Researcher: The target is ferrous iron transport protein A from Erysipelotrichaceae, and the binder is a nanobody.

The target sequence is: MTTLSTIEIGQTVEVKKLDLDEATALRLQSLGMIIGTKITVLARKGKGTMIIDLRKTRFALGPSITEHIEVEHV

The starting nanobody is: QVQLQESGGGLVQAGGSLRLSCAASGNTSSINFMGWYRQAPGKEREFVAGIFREGDTSYADSVKGRFTISRDNAKNTVYLQMNSLKPEDTAVYYCAVMSWSGEISRITDEYWGQGTQVTVSS

The predicted pose of the binder on its target:
Amino acid sequence: MTTLSTIEIGQTVEVKKLDLDEATALRLQSLGMIIGTKITVLARKGKGTMIIDLRKTRFALGPSITEHIEVEHV
Amino acid sequence: QVQLQESGGGLVQAGGSLRLSCAASGNTSSINFMGWYRQAPGKEREFVAGIFREGDTSYADSVKGRFTISRDNAKNTVYLQMNSLKPEDTAVYYCAVMSWSGEISRITDEYWGQGTQVTVSS
Repeated sequence: MTTLSTIEIGQTVEVKKLDLDEATALRLQSLGMIIGTKITVLARKGKGTMIIDLRKTRFALGPSITEHIEVEHV
Repeated sequence: QVQLQESGGGLVQAGGSLRLSCAASGNTSSINFMGWYRQAPGKEREFVAGIFREGDTSYADSVKGRFTISRDNAKNTVYLQMNSLKPEDTAVYYCAVMSWSGEISRITDEYWGQGTQVTVSS
């Protein structure tokens, strides 16, 4: 099992599970992060904030979020 | 509005060095991230190096140990010192700044420079 928080810059991964409270998961889903969505990591601050590309939109995600998004390498 | 002024590109022999600069001006108080991306012909733009508001730095694996990013906080200027340059570093280098708020944020302000050409000859 791999979380988004461990993905190296430049890699593209696919969302497999949002292991987050319901309100947070619903917010991410409303922004387009659903199971099967591809995410490319554009930058990261060590184990902190990650900048990602999702459906041609860029997001900053904190570690409390990225540590609970399960992903699979594509 | 944020304006970006890039400088420092050029032609250099393999093994040489260049230093890129990117000065941000205008409404700069909310910038969270400043960084460099590059694009070689026929390829997608890729991350090179960046520095976050808190001072943390990030580097692509392909440039670690050779490139160093630094920032003059008072001037909202970032520098990219590029050492041990290789022909595969040849690209247009773009400065980018990004702003967001909160732990789950769509990037609300994203600004890119016009690009500066770096050419590394063998």

What is the site like?

Modeller: It spans several strands and the neighbouring helices and loops, mixing hydrophobic side chains with lysines and arginines. The binder's CDR2 loop sits by target Lys45, while CDR3 pairs its backbone with the target stretch from Arg58 to Gly62. Numbering runs sequentially along each chain. All structures and effects on binding are computed predictions, not measurements.

Researcher: With the starting nanobody as the parent sequence, what do phenylalanine 52 to histidine and tyrosine 59 to tryptophan do in CDR2?

Modeller: The modelled interaction gets much weaker. Binder Phe52 rests against target Arg44, Lys45 and Ile51, while binder Tyr59 only grazes target Ile9. The mutant has no reliable pose, and the effects of the substitutions can't be separated.

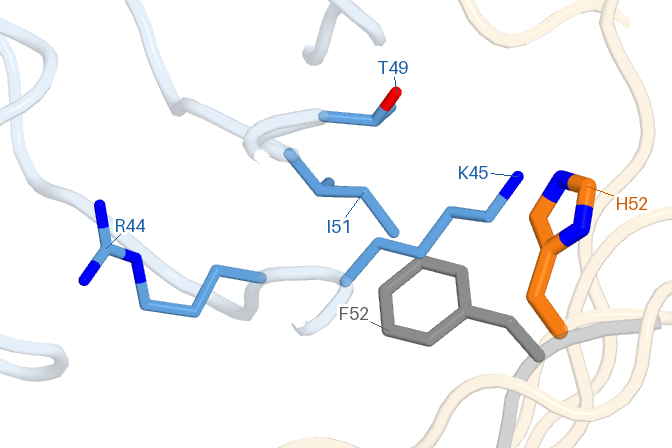
Phenylalanine 52 to histidine, with the old side chain gray, the new one orange, and target Arg44, Lys45, Thr49 and Ile51 blue. Each close-up shows one of several predicted models, with close polar atoms joined by dashes; the text goes by what most predictions agree on, which may be fewer bonds.

Researcher: What about serine 105 to phenylalanine, in CDR3?

Modeller: That is predicted to be harmful. Binder Ser105 shares a backbone hydrogen bond with target Ala60. The new contacts are uncertain, but a bulky ring may crowd this close pairing.

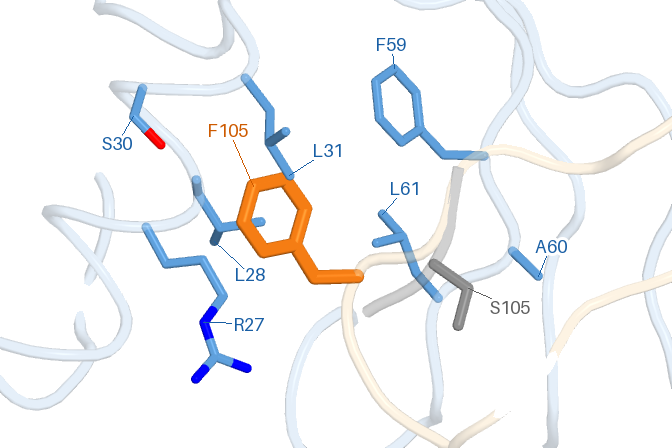
Serine 105 to phenylalanine, overlaid on the parent's pose, near target Arg27, Phe59, Ala60 and Leu61.

Researcher: And glutamate 54 to tryptophan with glutamate 103 to asparagine?

Modeller: This mutant is a far poorer predicted binder. In CDR2, Glu54 forms a salt bridge with target Lys45; in CDR3, Glu103 hydrogen-bonds to target Ser64 and the Gly62 backbone. No dependable pose emerges, though tryptophan cannot supply that salt bridge.

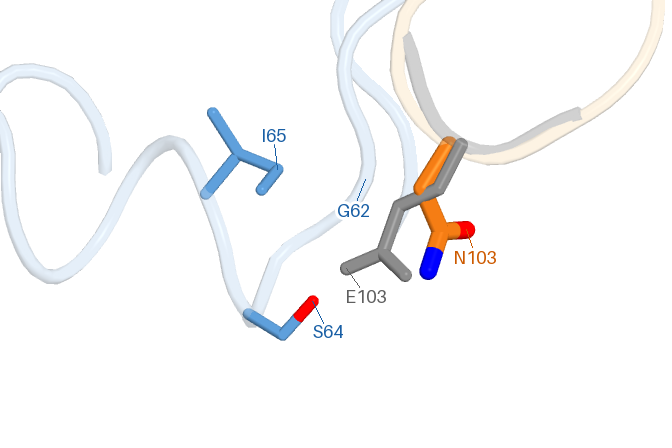
Glutamate 103 to asparagine, beside target Gly62, Ser64 and Ile65.

Researcher: How does aspartate 56 to proline fare with glutamate 103 to tyrosine?

Modeller: Predicted binding weakens. Asp56, in CDR2, lies against target Lys45. Proline might distort that loop, or tyrosine might fit poorly by target Ser64, but the mutant's placement is too uncertain to tell.

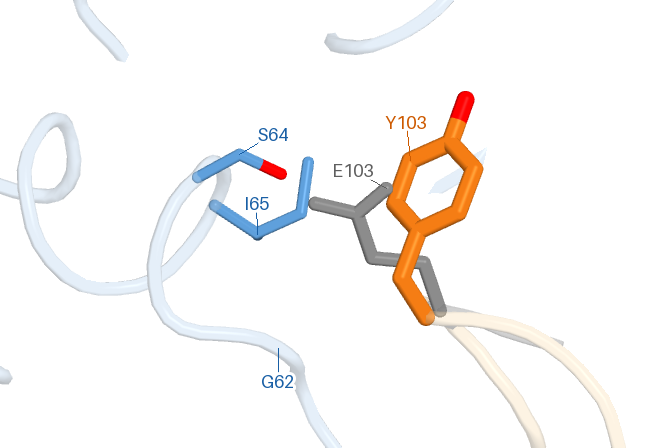
Glutamate 103 to tyrosine, near target Gly62, Ser64 and Ile65.

Researcher: Phenylalanine 52 to glutamine, together with serine 105 to tyrosine?

Modeller: The pair is predicted to be very harmful, leaving no trustworthy pose. It removes a ring from beside target Ile51 and adds one where CDR3 meets target Ala60. Either could contribute.

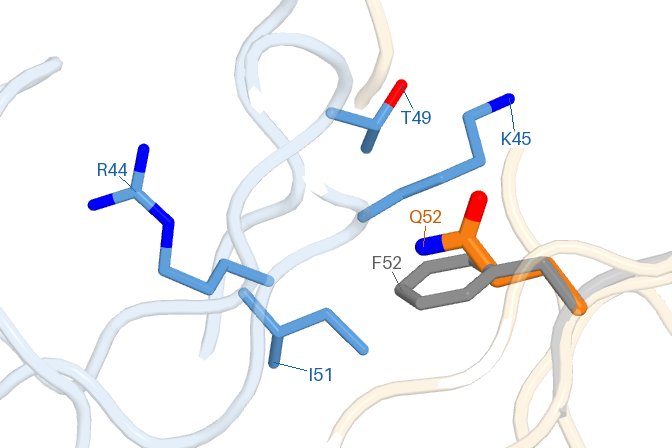
Phenylalanine 52 to glutamine, overlaid on the parent's pose, with target Arg44, Lys45, Thr49 and Ile51.

Researcher: What does glutamate 54 to valine do alone?

Modeller: It makes the modelled interaction much weaker. Valine's contacts are unresolved, but a short, uncharged side chain cannot replace the salt bridge to target Lys45, which suggests that pairing matters.

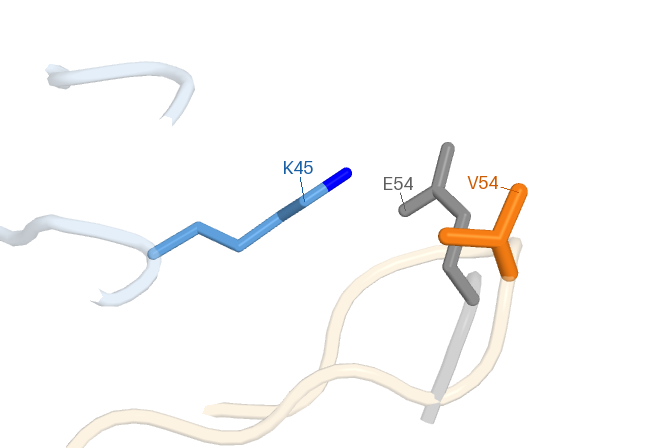
Glutamate 54 to valine, beside target Lys45.

Researcher: And glutamate 54 to tyrosine plus glutamate 103 to threonine?

Modeller: That gives a much poorer predicted binder, with no settled placement. The charge facing target Lys45 is gone again, although the substitution beside target Ser64 may share the blame.

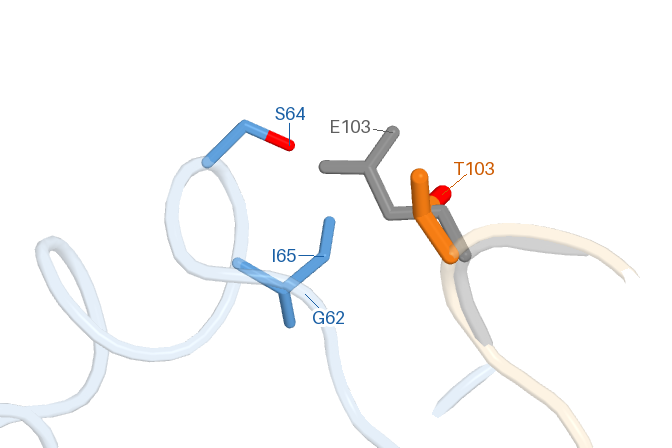
Glutamate 103 to threonine, with target Gly62, Ser64 and Ile65.

Researcher: What happens with aspartate 56 to arginine?

Modeller: Predicted binding falls sharply. A positive side chain replaces a negative one against target Lys45, so repulsion is plausible, though there is no reliable pose to confirm it.

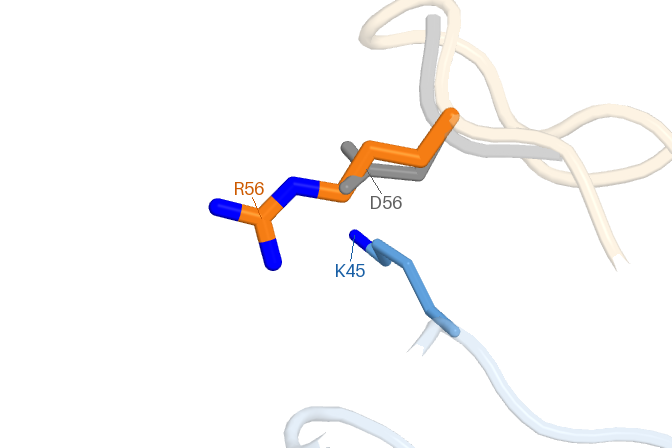
Aspartate 56 to arginine, next to target Lys45.

Researcher: How about aspartate 56 to glutamate with serine 58 to glycine?

Modeller: The modelled interaction gets far weaker, and the pose is uncertain. Binder Ser58 hydrogen-bonds to the backbone of target Arg44. Glycine lacks its hydroxyl and may loosen CDR2, while the longer glutamate may sit differently against target Lys45.

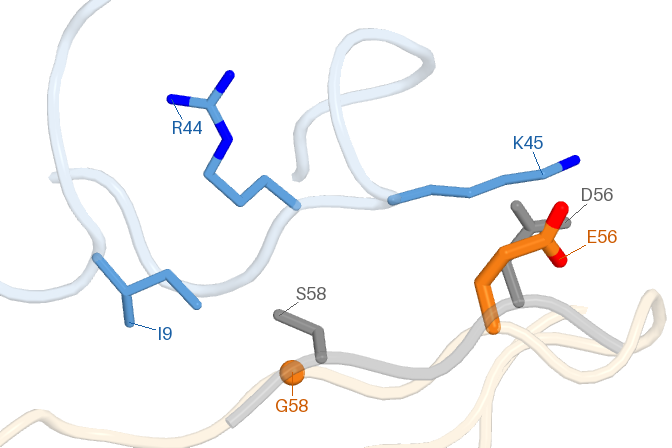
Aspartate 56 to glutamate and serine 58 to glycine, near target Ile9, Arg44 and Lys45.

Researcher: Phenylalanine 52 to aspartate and isoleucine 104 to histidine?

Modeller: Together they are predicted to be very harmful. Ile104, in CDR3, nestles among target Arg27, Leu28, Leu61 and Ile65. The mutant can't be placed reliably, but both substitutions put polar groups where hydrophobic ones pack, a likely cost.

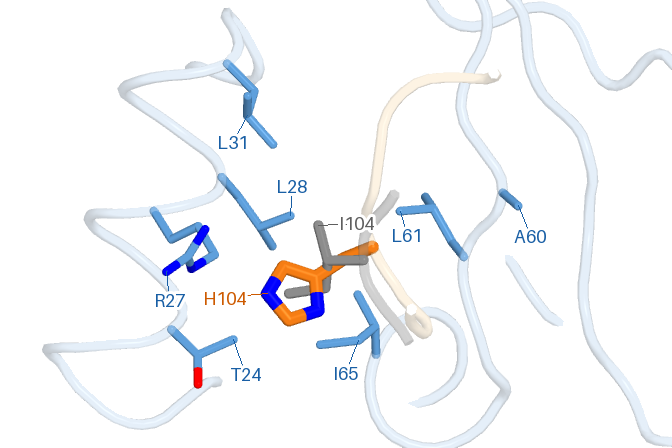
Isoleucine 104 to histidine, among target Arg27, Leu28, Leu61 and Ile65.

Researcher: What of glutamate 54 to aspartate with arginine 106 to isoleucine?

Modeller: This is a far poorer predicted binder. Aspartate keeps the charge but may not reach target Lys45, and isoleucine may not reproduce binder Arg106's packing against target Thr57 and Phe59. Without a credible pose, both remain guesses.

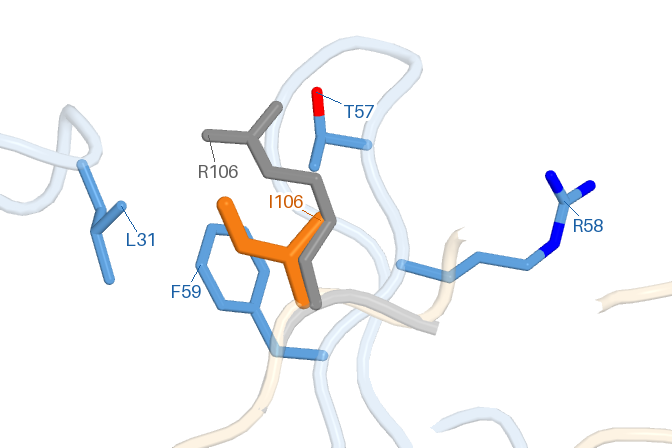
Arginine 106 to isoleucine, near target Leu31, Thr57, Arg58 and Phe59.

Researcher: And glutamate 103 to isoleucine by itself?

Modeller: The modelled interaction gets weaker. The new contacts are unclear, but isoleucine's side chain cannot hydrogen-bond, so it probably suits target Ser64 less well than glutamate does.

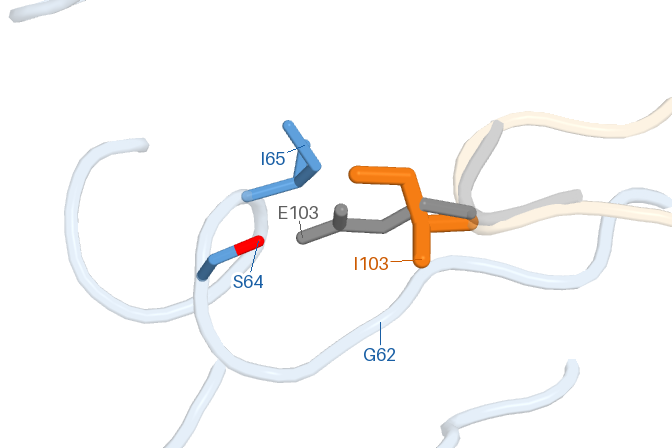
Glutamate 103 to isoleucine, beside target Gly62, Ser64 and Ile65.

Researcher: What does glutamate 110 to glutamine do?

Modeller: It is predicted to be harmful. Glu110, in CDR3, lies against target Arg58 and forms a salt bridge with it. Glutamine is similar in size but neutral, which points to the charge, although the mutant's pose is uncertain.

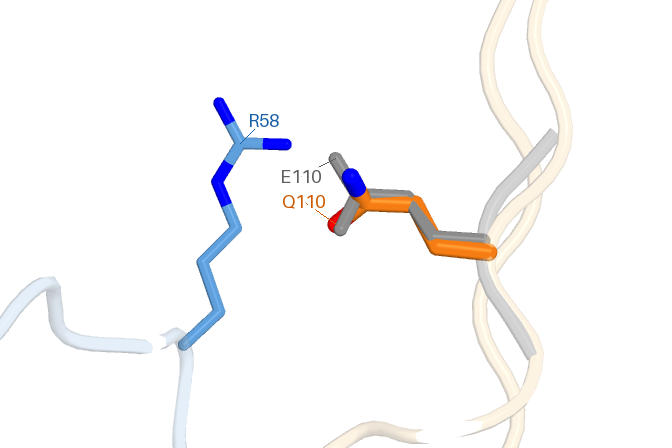
Glutamate 110 to glutamine, next to target Arg58.

Researcher: How about tryptophan 100 to tyrosine?

Modeller: The modelled interaction gets stronger, and this mutant becomes the parent sequence. In CDR3, Trp100 touches target Thr49, Ile51 and Ala60; tyrosine keeps Thr49 and Ala60 but leaves Ile51. The smaller ring may fit more easily, but the contacts alone don't explain the gain.

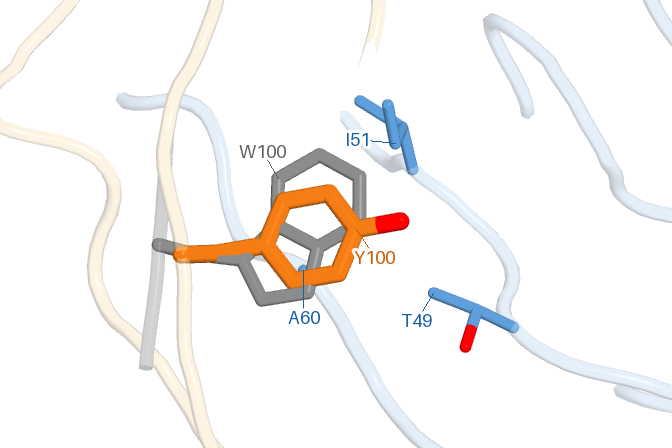
Tryptophan 100 to tyrosine, with target Thr49, Ile51 and Ala60.

Researcher: On that parent, what about serine 105 to lysine with arginine 106 to tyrosine?

Modeller: The result is a much poorer predicted binder. Binder Lys105 touches target Ala60 but lacks serine's backbone hydrogen bond. Binder Tyr106 keeps target Phe59 and trades Thr57 for Arg27 and Leu31. Meanwhile, binder Ile104 loses its backbone hydrogen bond to target Arg27 and its contact with Leu61. Disturbing CDR3 apparently outweighs the additions, which include binder Phe52 reaching target Thr49.

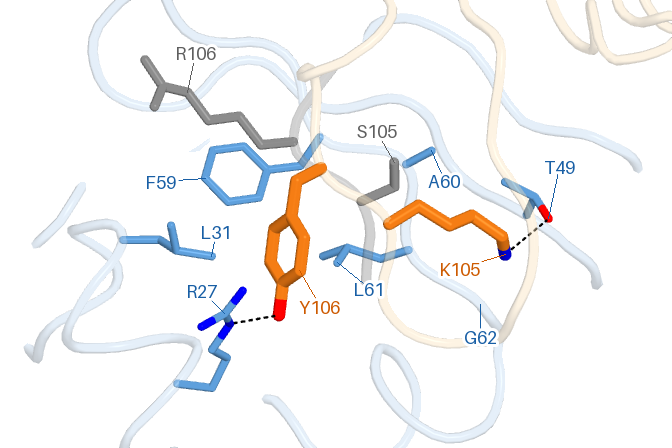
Serine 105 to lysine and arginine 106 to tyrosine, near target Arg27, Leu31, Phe59 and Ala60.

Researcher: Glutamate 103 to aspartate?

Modeller: That is predicted to be very harmful. Aspartate keeps the hydrogen bonds to target Gly62 and Ser64 but no longer packs against Gly62, and binder Ile107 loses contact with target Ala60. These modest changes don't fully explain so large a drop.

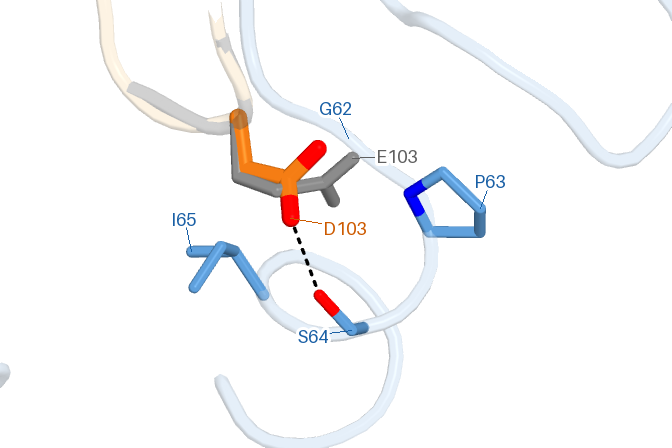
Glutamate 103 to aspartate, beside target Gly62, Pro63, Ser64 and Ile65.

Researcher: What happens with phenylalanine 52 to isoleucine?

Modeller: The modelled interaction gets much weaker. In this parent, the ring lies across target Ala43, Arg44, Lys45 and Ile51. Isoleucine yields no reliable pose, suggesting that hydrophobicity is not enough and the broad, flat shape matters.

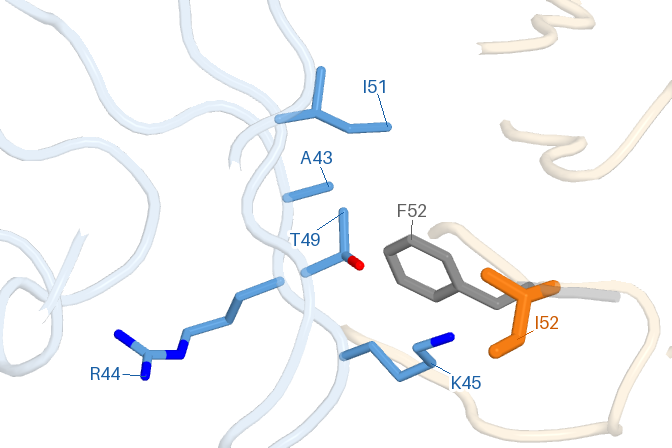
Phenylalanine 52 to isoleucine, overlaid on the parent's pose, with target Ala43, Arg44, Lys45 and Ile51.

Researcher: And aspartate 56 to tyrosine with isoleucine 107 to alanine?

Modeller: This mutant is a far better predicted binder, and both substitutions enter the parent sequence. Binder Tyr56 keeps the contact with target Lys45 and extends to Gly46. In CDR3, Ala107 retains only target Phe59, giving up isoleucine's packing against Arg58 and Ala60 and its backbone hydrogen bond with Arg58.

Elsewhere, the binder's framework Tyr37 now meets target Arg58, and binder Phe52 reaches target Thr49. Binder Ser58 moves its hydrogen bond from the backbone of target Arg44 to that of Leu42, while framework Phe47 leaves target Ile9 and Ala43. The nanobody seems to resettle, and neither substitution can be credited alone.

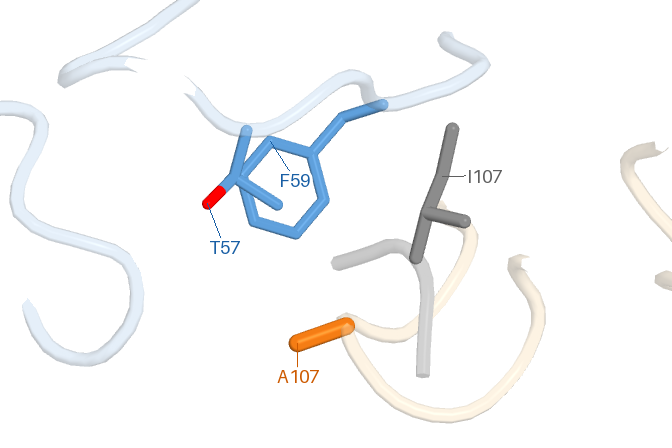
Isoleucine 107 to alanine, with the old binder overlaid on the new pose, near target Thr57 and Phe59.

Researcher: Which design is best overall?

Modeller: The one combining tryptophan 100 to tyrosine, aspartate 56 to tyrosine and isoleucine 107 to alanine, which is predicted to bind far better than the start and has a confidently modelled interface.

Its sequence is: QVQLQESGGGLVQAGGSLRLSCAASGNTSSINFMGWYRQAPGKEREFVAGIFREGYTSYADSVKGRFTISRDNAKNTVYLQMNSLKPEDTAVYYCAVMSYSGEISRATDEYWGQGTQVTVSS

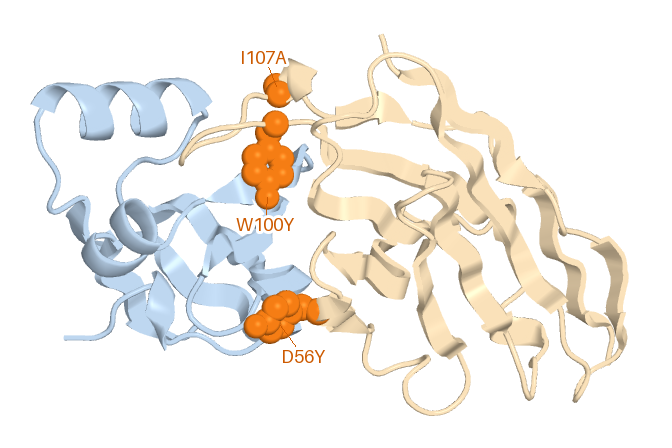
The whole final complex, with the target pale blue, the binder pale orange and the substituted side chains as orange spheres.

Researcher: So what does this target want from a binder?

Modeller: The predictions favor glutamates at binder positions 54 and 110, pairing with target Lys45 and Arg58, and phenylalanine at 52, spread across the strands around target Ile51. They prefer tyrosine to tryptophan at binder position 100, and glutamate at 103 beside target Gly62 and Ser64, where even aspartate falls short. Tyrosine at binder position 56 and alanine at 107 are favored as a pair.

They also favor keeping the small binder Ser105, its backbone paired with target Ala60, and probably the hydrophobic binder Ile104 against target Leu28, Leu61 and Ile65, though no mutant isolates that position. In the binder, they argue against removing the salt-bridging charges, replacing the ring at 52, putting arginine at 56 or adding bulk at 105.